# Fitting a nanobody to a DUF7660 domain

A site that mixes nonpolar side chains with carboxylates poses a chemical problem: the binder must cover the greasy surface without stripping water from charges it cannot pair. The DUF7660 domain-containing protein of Paenibacillus mucilaginosus offers such a site, spread over helices and loops. All structures and binding outcomes here are computational estimates, and none has been measured.

Target sequence: MNFPGNGQQVQSKEDFVRFLSELRINLSVHPAEWENRSLESYLEAMEAWLADSSADSSEPSWGTLAELLLAARIYE

Starting nanobody: EVQLVESGGGVVQPGGSLRLSCVASRINFRNAIMAWYRQTPGNQRDWLATIRNRGKTKYADSVKGRFTVSRDNAKNTVYLQMNSLRPEDTALYYCRDYIYGYWGQGTLVTVSS

Backbone model:
Amino acid sequence: MNFPGNGQQVQSKEDFVRFLSELRINLSVHPAEWENRSLESYLEAMEAWLADSSADSSEPSWGTLAELLLAARIYE
Amino acid sequence: EVQLVESGGGVVQPGGSLRLSCVASRINFRNAIMAWYRQTPGNQRDWLATIRNRGKTKYADSVKGRFTVSRDNAKNTVYLQMNSLRPEDTALYYCRDYIYGYWGQGTLVTVSS
Repeated sequence: MNFPGNGQQVQSKEDFVRFLSELRINLSVHPAEWENRSLESYLEAMEAWLADSSADSSEPSWGTLAELLLAARIYE
Repeated sequence: EVQLVESGGGVVQPGGSLRLSCVASRINFRNAIMAWYRQTPGNQRDWLATIRNRGKTKYADSVKGRFTVSRDNAKNTVYLQMNSLRPEDTALYYCRDYIYGYWGQGTLVTVSS
């Protein structure tokens, strides 16, 4: 896996653009690590992740958007 | 800060069994995707098994049928049951939060006669 392993902080638009590039590469290079490979299953996982979150966050951040996209690869 | 603490390692004879535990703190464990890895000196950490938030599992071919991963959400704990151990299973075993990438400090398993 090409993502940093220590809870990488994605704090800016520039960080998020880089994150998306890495995510696309991860899908291309390591597709077996993605359980949710169709658009439908990926969106379903995004919904499930957000609905299951107990955090009372009032604002999305670049970091929480990155977490959502990363979790959606495999969350059920 | 997130902490993952492995335990249950030790010395065991070939053919024996061990159960490893990994206790997680300061994460939403119920939603976590947890994985086990192992590492021998001079090598990268090898993925062994993953358990998803609702309990679905996957295994590396090298351990399939011998190792079982499970979770107890009430105890914030993931387990690795290792059966039919071989000398080549000797390694430092790590648990990992798969989404955020946090690692534990590892527990040593030695399989020798």

Numbering is sequential along each chain and follows no antibody scheme. Substitutions are always in the binder, and each step is compared with the current lead, the best design so far.

## CDR2 and the target's C-terminus

Step 1 makes G55→R and Y100→F, and the predicted effect is about neutral. The binder shifts, and position 55 loses its backbone hydrogen bond to target E76. Without the hydroxyl, F100 cannot bond to target E67, but it still packs there and on W49, and adds L70. The starting design remains the current lead.

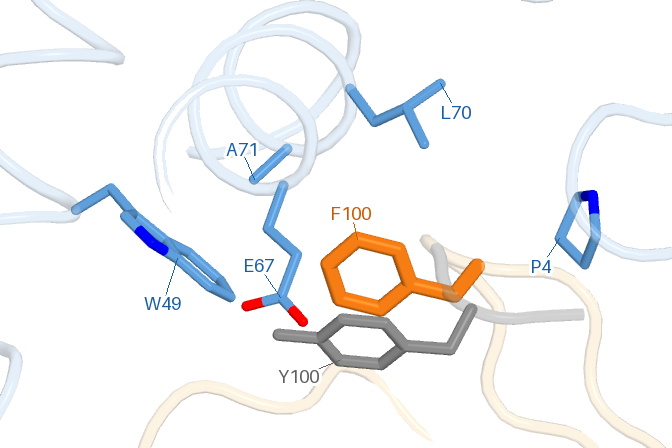
Y100→F near target W49, E67 and L70, with the old side chain gray, the new one orange and target residues blue. Here and below, any dashes link polar atoms that lie close in one sampled model; the description keeps to bonds found in a majority of the models.

Step 2 pairs R52→F with N53→L and is predicted to strengthen binding. Binder R52 gives up salt bridges to target E35 and E76, and N53 its hydrogen bonds to target Y75 and E76. In a shifted pose, both replacements lie against target Y75, L53 also meets target D52 and S53, and binder R30 pairs with target D56. Nonpolar burial plausibly outweighs the lost bonds. Both substitutions are carried forward.

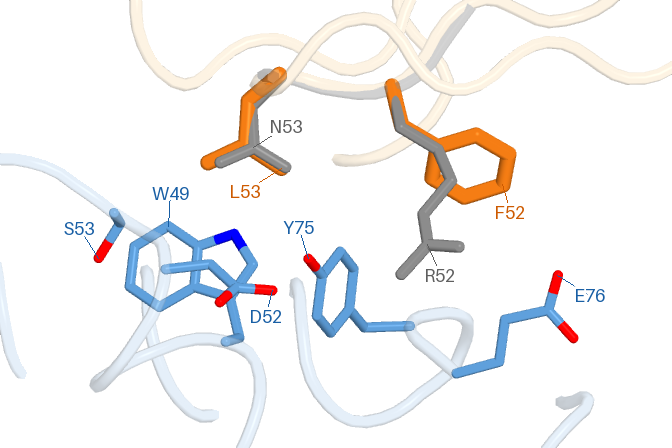
R52→F and N53→L near target D52, S53 and Y75, with the old binder laid onto the new pose.

In step 3, R30→S, L53→N and K56→R are predicted to be tolerated, with no clear gain. The pose moves again and binder position 30 loses its salt bridge to target D56. In apparent compensation, N53 regains its hydrogen bonds and R56 pairs with target E35 as well as E76. The current lead stays.

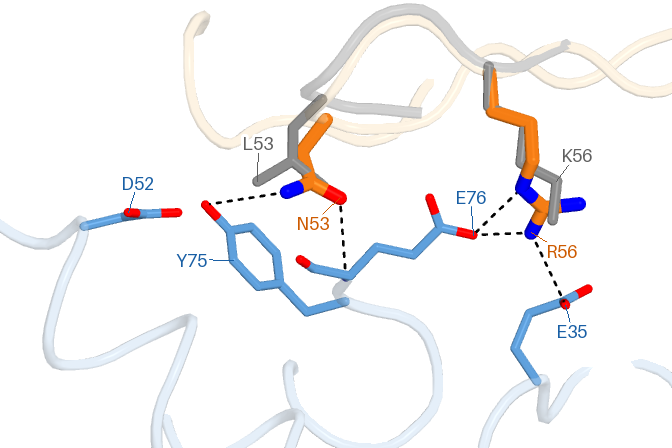
L53→N and K56→R near target E35, Y75 and E76, with the old binder laid onto the new pose.

Step 4, combining R26→K, G55→D and K56→R, is favored by the calculation. Binder K26 and D55 make no lasting target contact. R56 exchanges lysine's salt bridge to target E76 for one to D52, and hydrogen-bonds to Y75 and the E76 backbone. Arginine's several donors offer a plausible explanation, though its share is not isolated. All three enter the current lead.

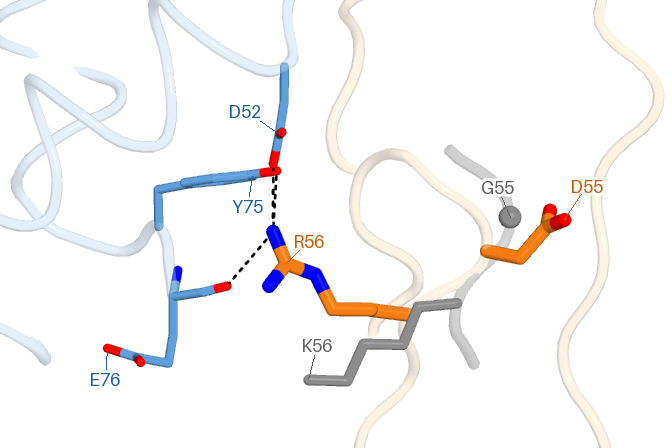
K56→R and G55→D near target D52, Y75 and E76.

## Contacts across CDR2 and CDR3

For step 5, F52→Y with G101→P, the predicted effect is negative. Binder Y52 rests on target Y75 just as phenylalanine does. P101 meets target M1, while its neighbors Y100 and Y102 lose contacts to target F3 and N2. Proline may constrain the loop awkwardly, and the pair is dropped.

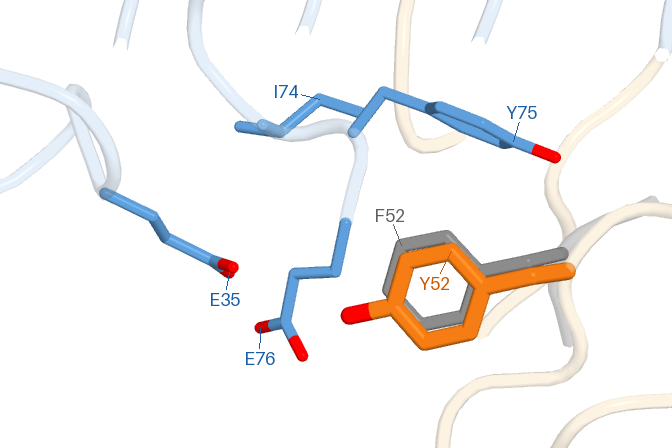
F52→Y near target I74, Y75 and E76.

Step 6 introduces F52→E, L53→V and I99→L, which are predicted to weaken binding greatly. Binder E52 only grazes target Y75, and the shorter V53 no longer reaches target S53, while L99 keeps isoleucine's contacts. Replacing a ring with a carboxylate beside an acidic surface is one likely cost. None is kept.

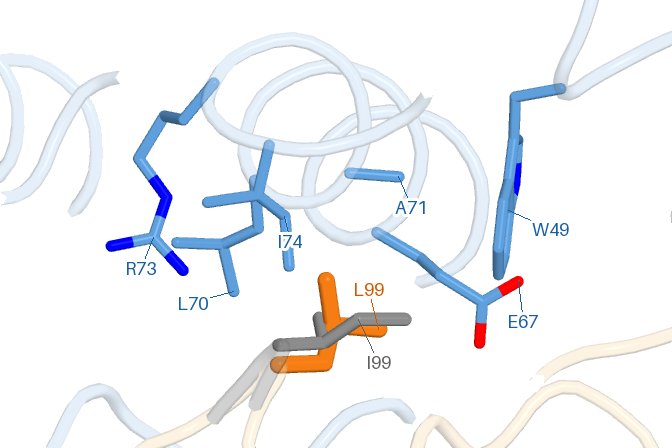
I99→L among target W49, L70, A71 and R73.

Step 7 tries R56→W alone and is strongly disfavored by the calculation. Arginine engages target D52, Y75 and E76, whereas the tryptophan variant yields no reliable binding pose. A bulky, neutral ring seems ill suited to these polar partners, so R56 stays.

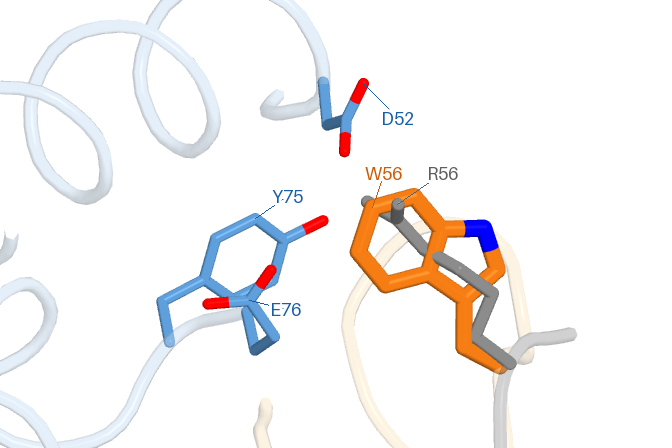
R56→W near target D52, Y75 and E76, with the variant laid onto the earlier design's pose.

## CDR3 against the target helices

The single substitution of step 8, Y98→L, is predicted to be advantageous. Tyrosine's hydrogen bond to target E35 disappears, but leucine keeps the contact with target I74 and adds a backbone hydrogen bond to R73. The smaller side chain may let the loop settle against the helix. This becomes the current lead.

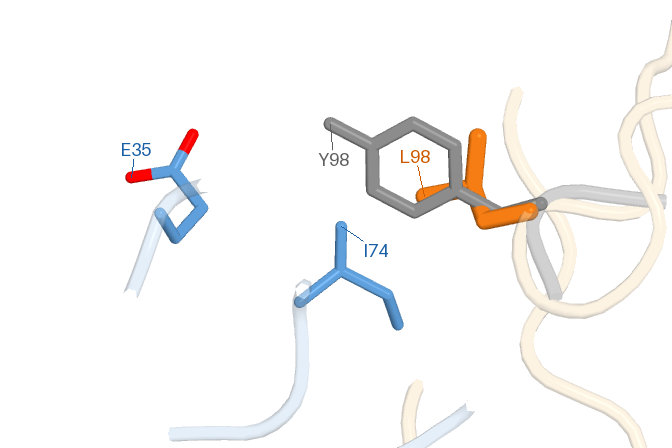
Y98→L beside target E35 and I74.

Step 9 joins R54→Q to I99→L, and the predicted effect is negative. Binder Q54 replaces a salt bridge to target D52 with a neutral bond to its backbone. L99 keeps target L70 and A71 but trades W49 for E67. Either loss could matter, and neither substitution is retained.

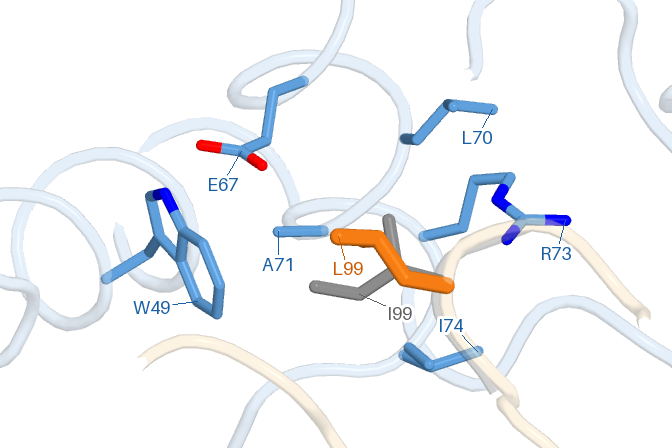
I99→L among target W49, E67, L70 and A71.

## The patch around target W49 and Y75

In step 10, I33→M, R56→K and G101→R are predicted to be very damaging. Binder M33 keeps isoleucine's partners and adds target A71, but K56 loses the hydrogen bonds to target Y75 and E76. R101 pairs with target E33 while approaching the like charge of target R73. Added contacts apparently fail to offset these costs, and the set is discarded.

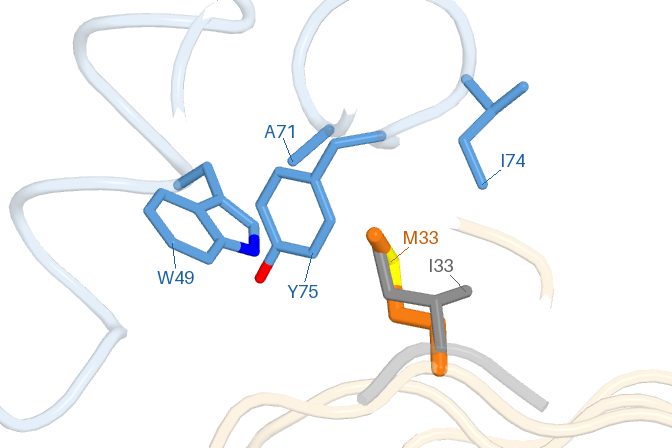
I33→M among target W49, A71, I74 and Y75.

Step 11, L53→R, is predicted to weaken binding sharply. Leucine fits against target W49, D52, S53 and Y75. Arginine bonds to the W49 backbone but leaves S53 and Y75, and binder R30 loses its salt bridge to target D56. The long, charged side chain probably fits this spot poorly, so leucine stays.

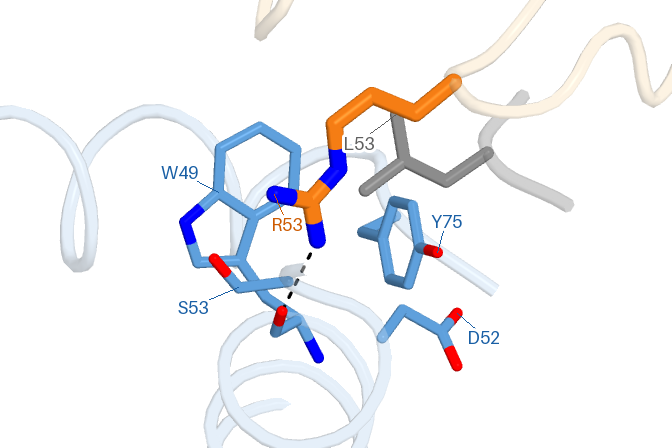
L53→R among target W49, D52, S53 and Y75.

Step 12 makes I33→H and G101→S, a pair heavily disfavored by the calculation. Binder H33 keeps target I74 and Y75 but loses W49, and binder F52 leaves target Y75. S101, like glycine, only brushes the target's N-terminus. A polar ring may disrupt the nonpolar cluster, though the two effects cannot be separated. Both are dropped.

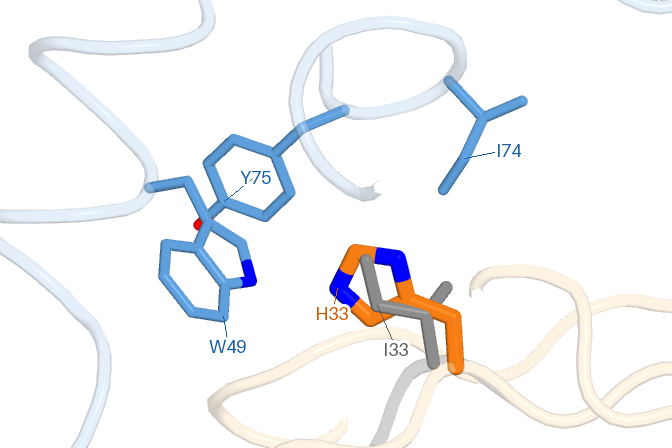
I33→H beside target W49, I74 and Y75.

## The target's loops

The predicted effect of step 13, with N28→R, R56→K and Y102→L, is negative. Binder R28, unlike the nearly idle asparagine, forms salt bridges to target D56 and E67. However, K56 lacks the bond to target Y75, and L102 abandons tyrosine's contacts with target N2, F3 and G5. New salt bridges do not guarantee a net gain, and the current lead stands.

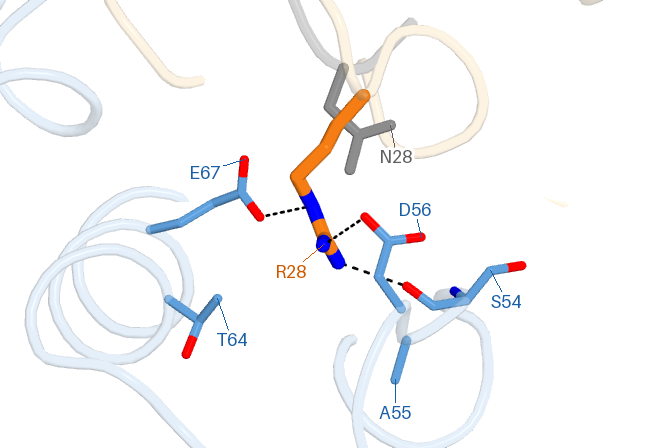
N28→R near target S54, D56 and E67.

Step 14 changes only Y100→Q and is predicted to be damaging. Tyrosine lies along target residues F3 to G7, packs on L70 and hydrogen-bonds to E67. Glutamine manages just a backbone bond to target G5. Since phenylalanine is tolerated in step 1, albeit in another pose and pairing, the ring may matter more than the hydroxyl. Y100 stays.

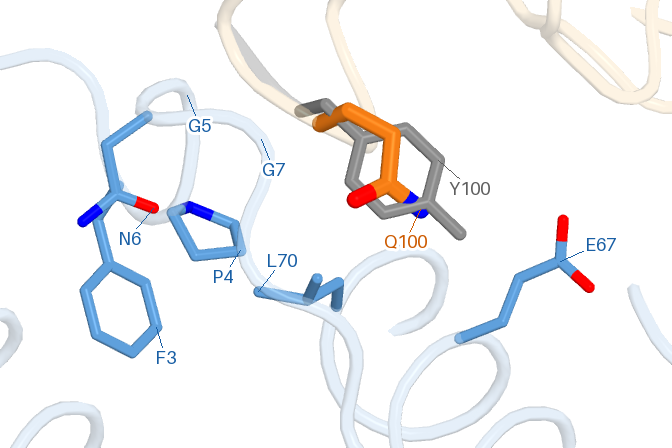
Y100→Q near target F3 to G7, E67 and L70.

## CDR1 and CDR2 beside target W49

Step 15 combines I33→Y and R56→L, with a strongly negative predicted effect. The binder shifts, and Y33 keeps target W49 but loses I74 and Y75. L56, unable to form arginine's hydrogen bonds, rests on target S53 instead. Both positions let go of the target's C-terminal end, which may explain the result. Neither is adopted.

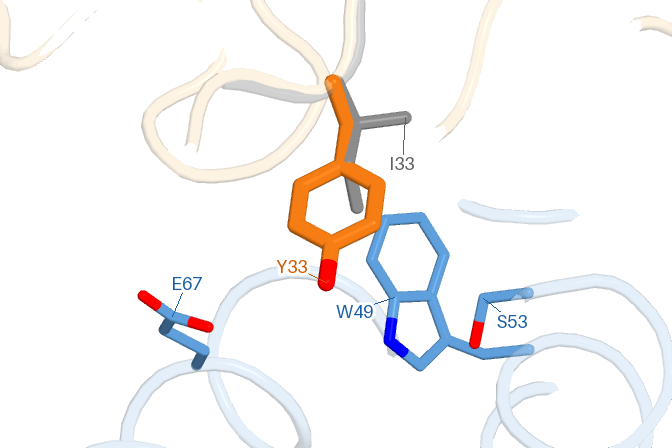
I33→Y near target W49, S53 and E67, with the old binder laid onto the new pose.

In step 16, L53→V and R56→Y are predicted to weaken binding substantially. Valine again falls short of target S53, and binder Y56 finds no stable partner in place of target Y75 and E76. This is consistent with position 56 suiting a flexible cation. The current lead is unchanged.

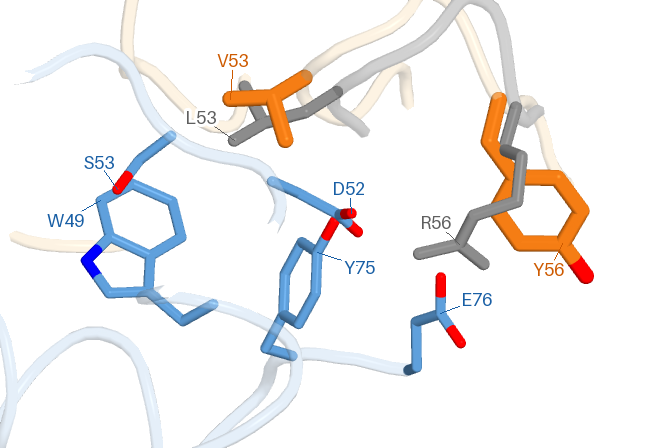
L53→V and R56→Y near target S53, Y75 and E76.

Step 17, L53→Q with L98→E, is disfavored by the calculation. Binder Q53 gains a hydrogen bond to target S53 but loses Y75. E98 gives up leucine's packing on target I74 and its backbone bond to R73, forming no salt bridge in return. Lost nonpolar contact is the likely cost, and both leucines remain.

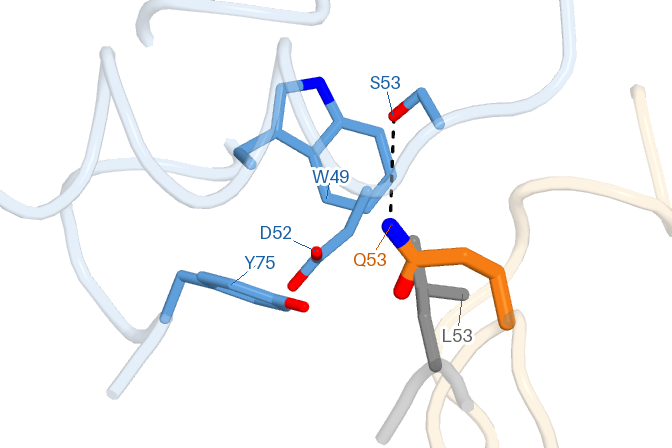
L53→Q among target W49, D52, S53 and Y75.

Step 18 makes F52→N and L53→H, which are predicted to be highly damaging. Binder N52 scarcely reaches target Y75 and loses E76, while H53 loses target S53. Binder R56 and L98 also shed contacts, suggesting that the original pair supports its neighbors. The substitutions are not kept.

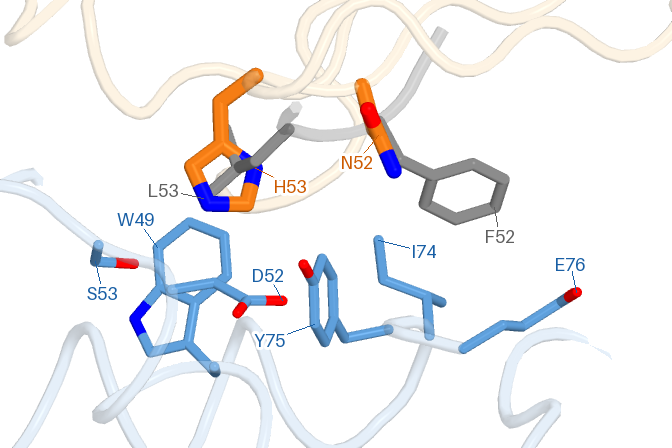
F52→N and L53→H near target S53, Y75 and E76.

## The assembled interface

The best design is the one from step 8, carrying R26→K, R52→F, N53→L, G55→D, K56→R and Y98→L. Its interface is modelled with confidence, and it is predicted to bind far better than the start.

Final nanobody: EVQLVESGGGVVQPGGSLRLSCVASKINFRNAIMAWYRQTPGNQRDWLATIFLRDRTKYADSVKGRFTVSRDNAKNTVYLQMNSLRPEDTALYYCRDLIYGYWGQGTLVTVSS

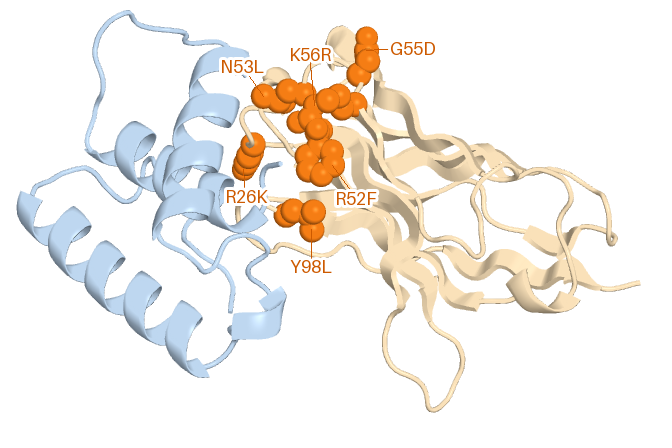
The final complex, with the target pale blue, the binder pale orange and side chains that differ from the start as orange spheres.

## What this target wants

The predictions favor a nonpolar center. Binder I33, F52, L53, L98 and I99 together cover target W49, L70, A71, I74 and Y75, with a ring at 52 and aliphatic side chains at the rest. Binder Y100 and Y102 lay aromatic rings along the target's N-terminal loop. Around this center, the models place cations: binder R30 at target D56, R54 at target D52, R56 at target Y75 and E76, and K58 at target E76.

The clearest predicted things to avoid, each tested alone, are arginine at binder position 53, tryptophan at 56 and glutamine at 100. Combined substitutions also caution against polar or acidic residues at 52 and 98, uncharged residues at 56, and replacing I33, I99 or G101, though individual blame is uncertain. Overall, the calculations favor close nonpolar packing at the center, with positive charge kept for the acidic rim.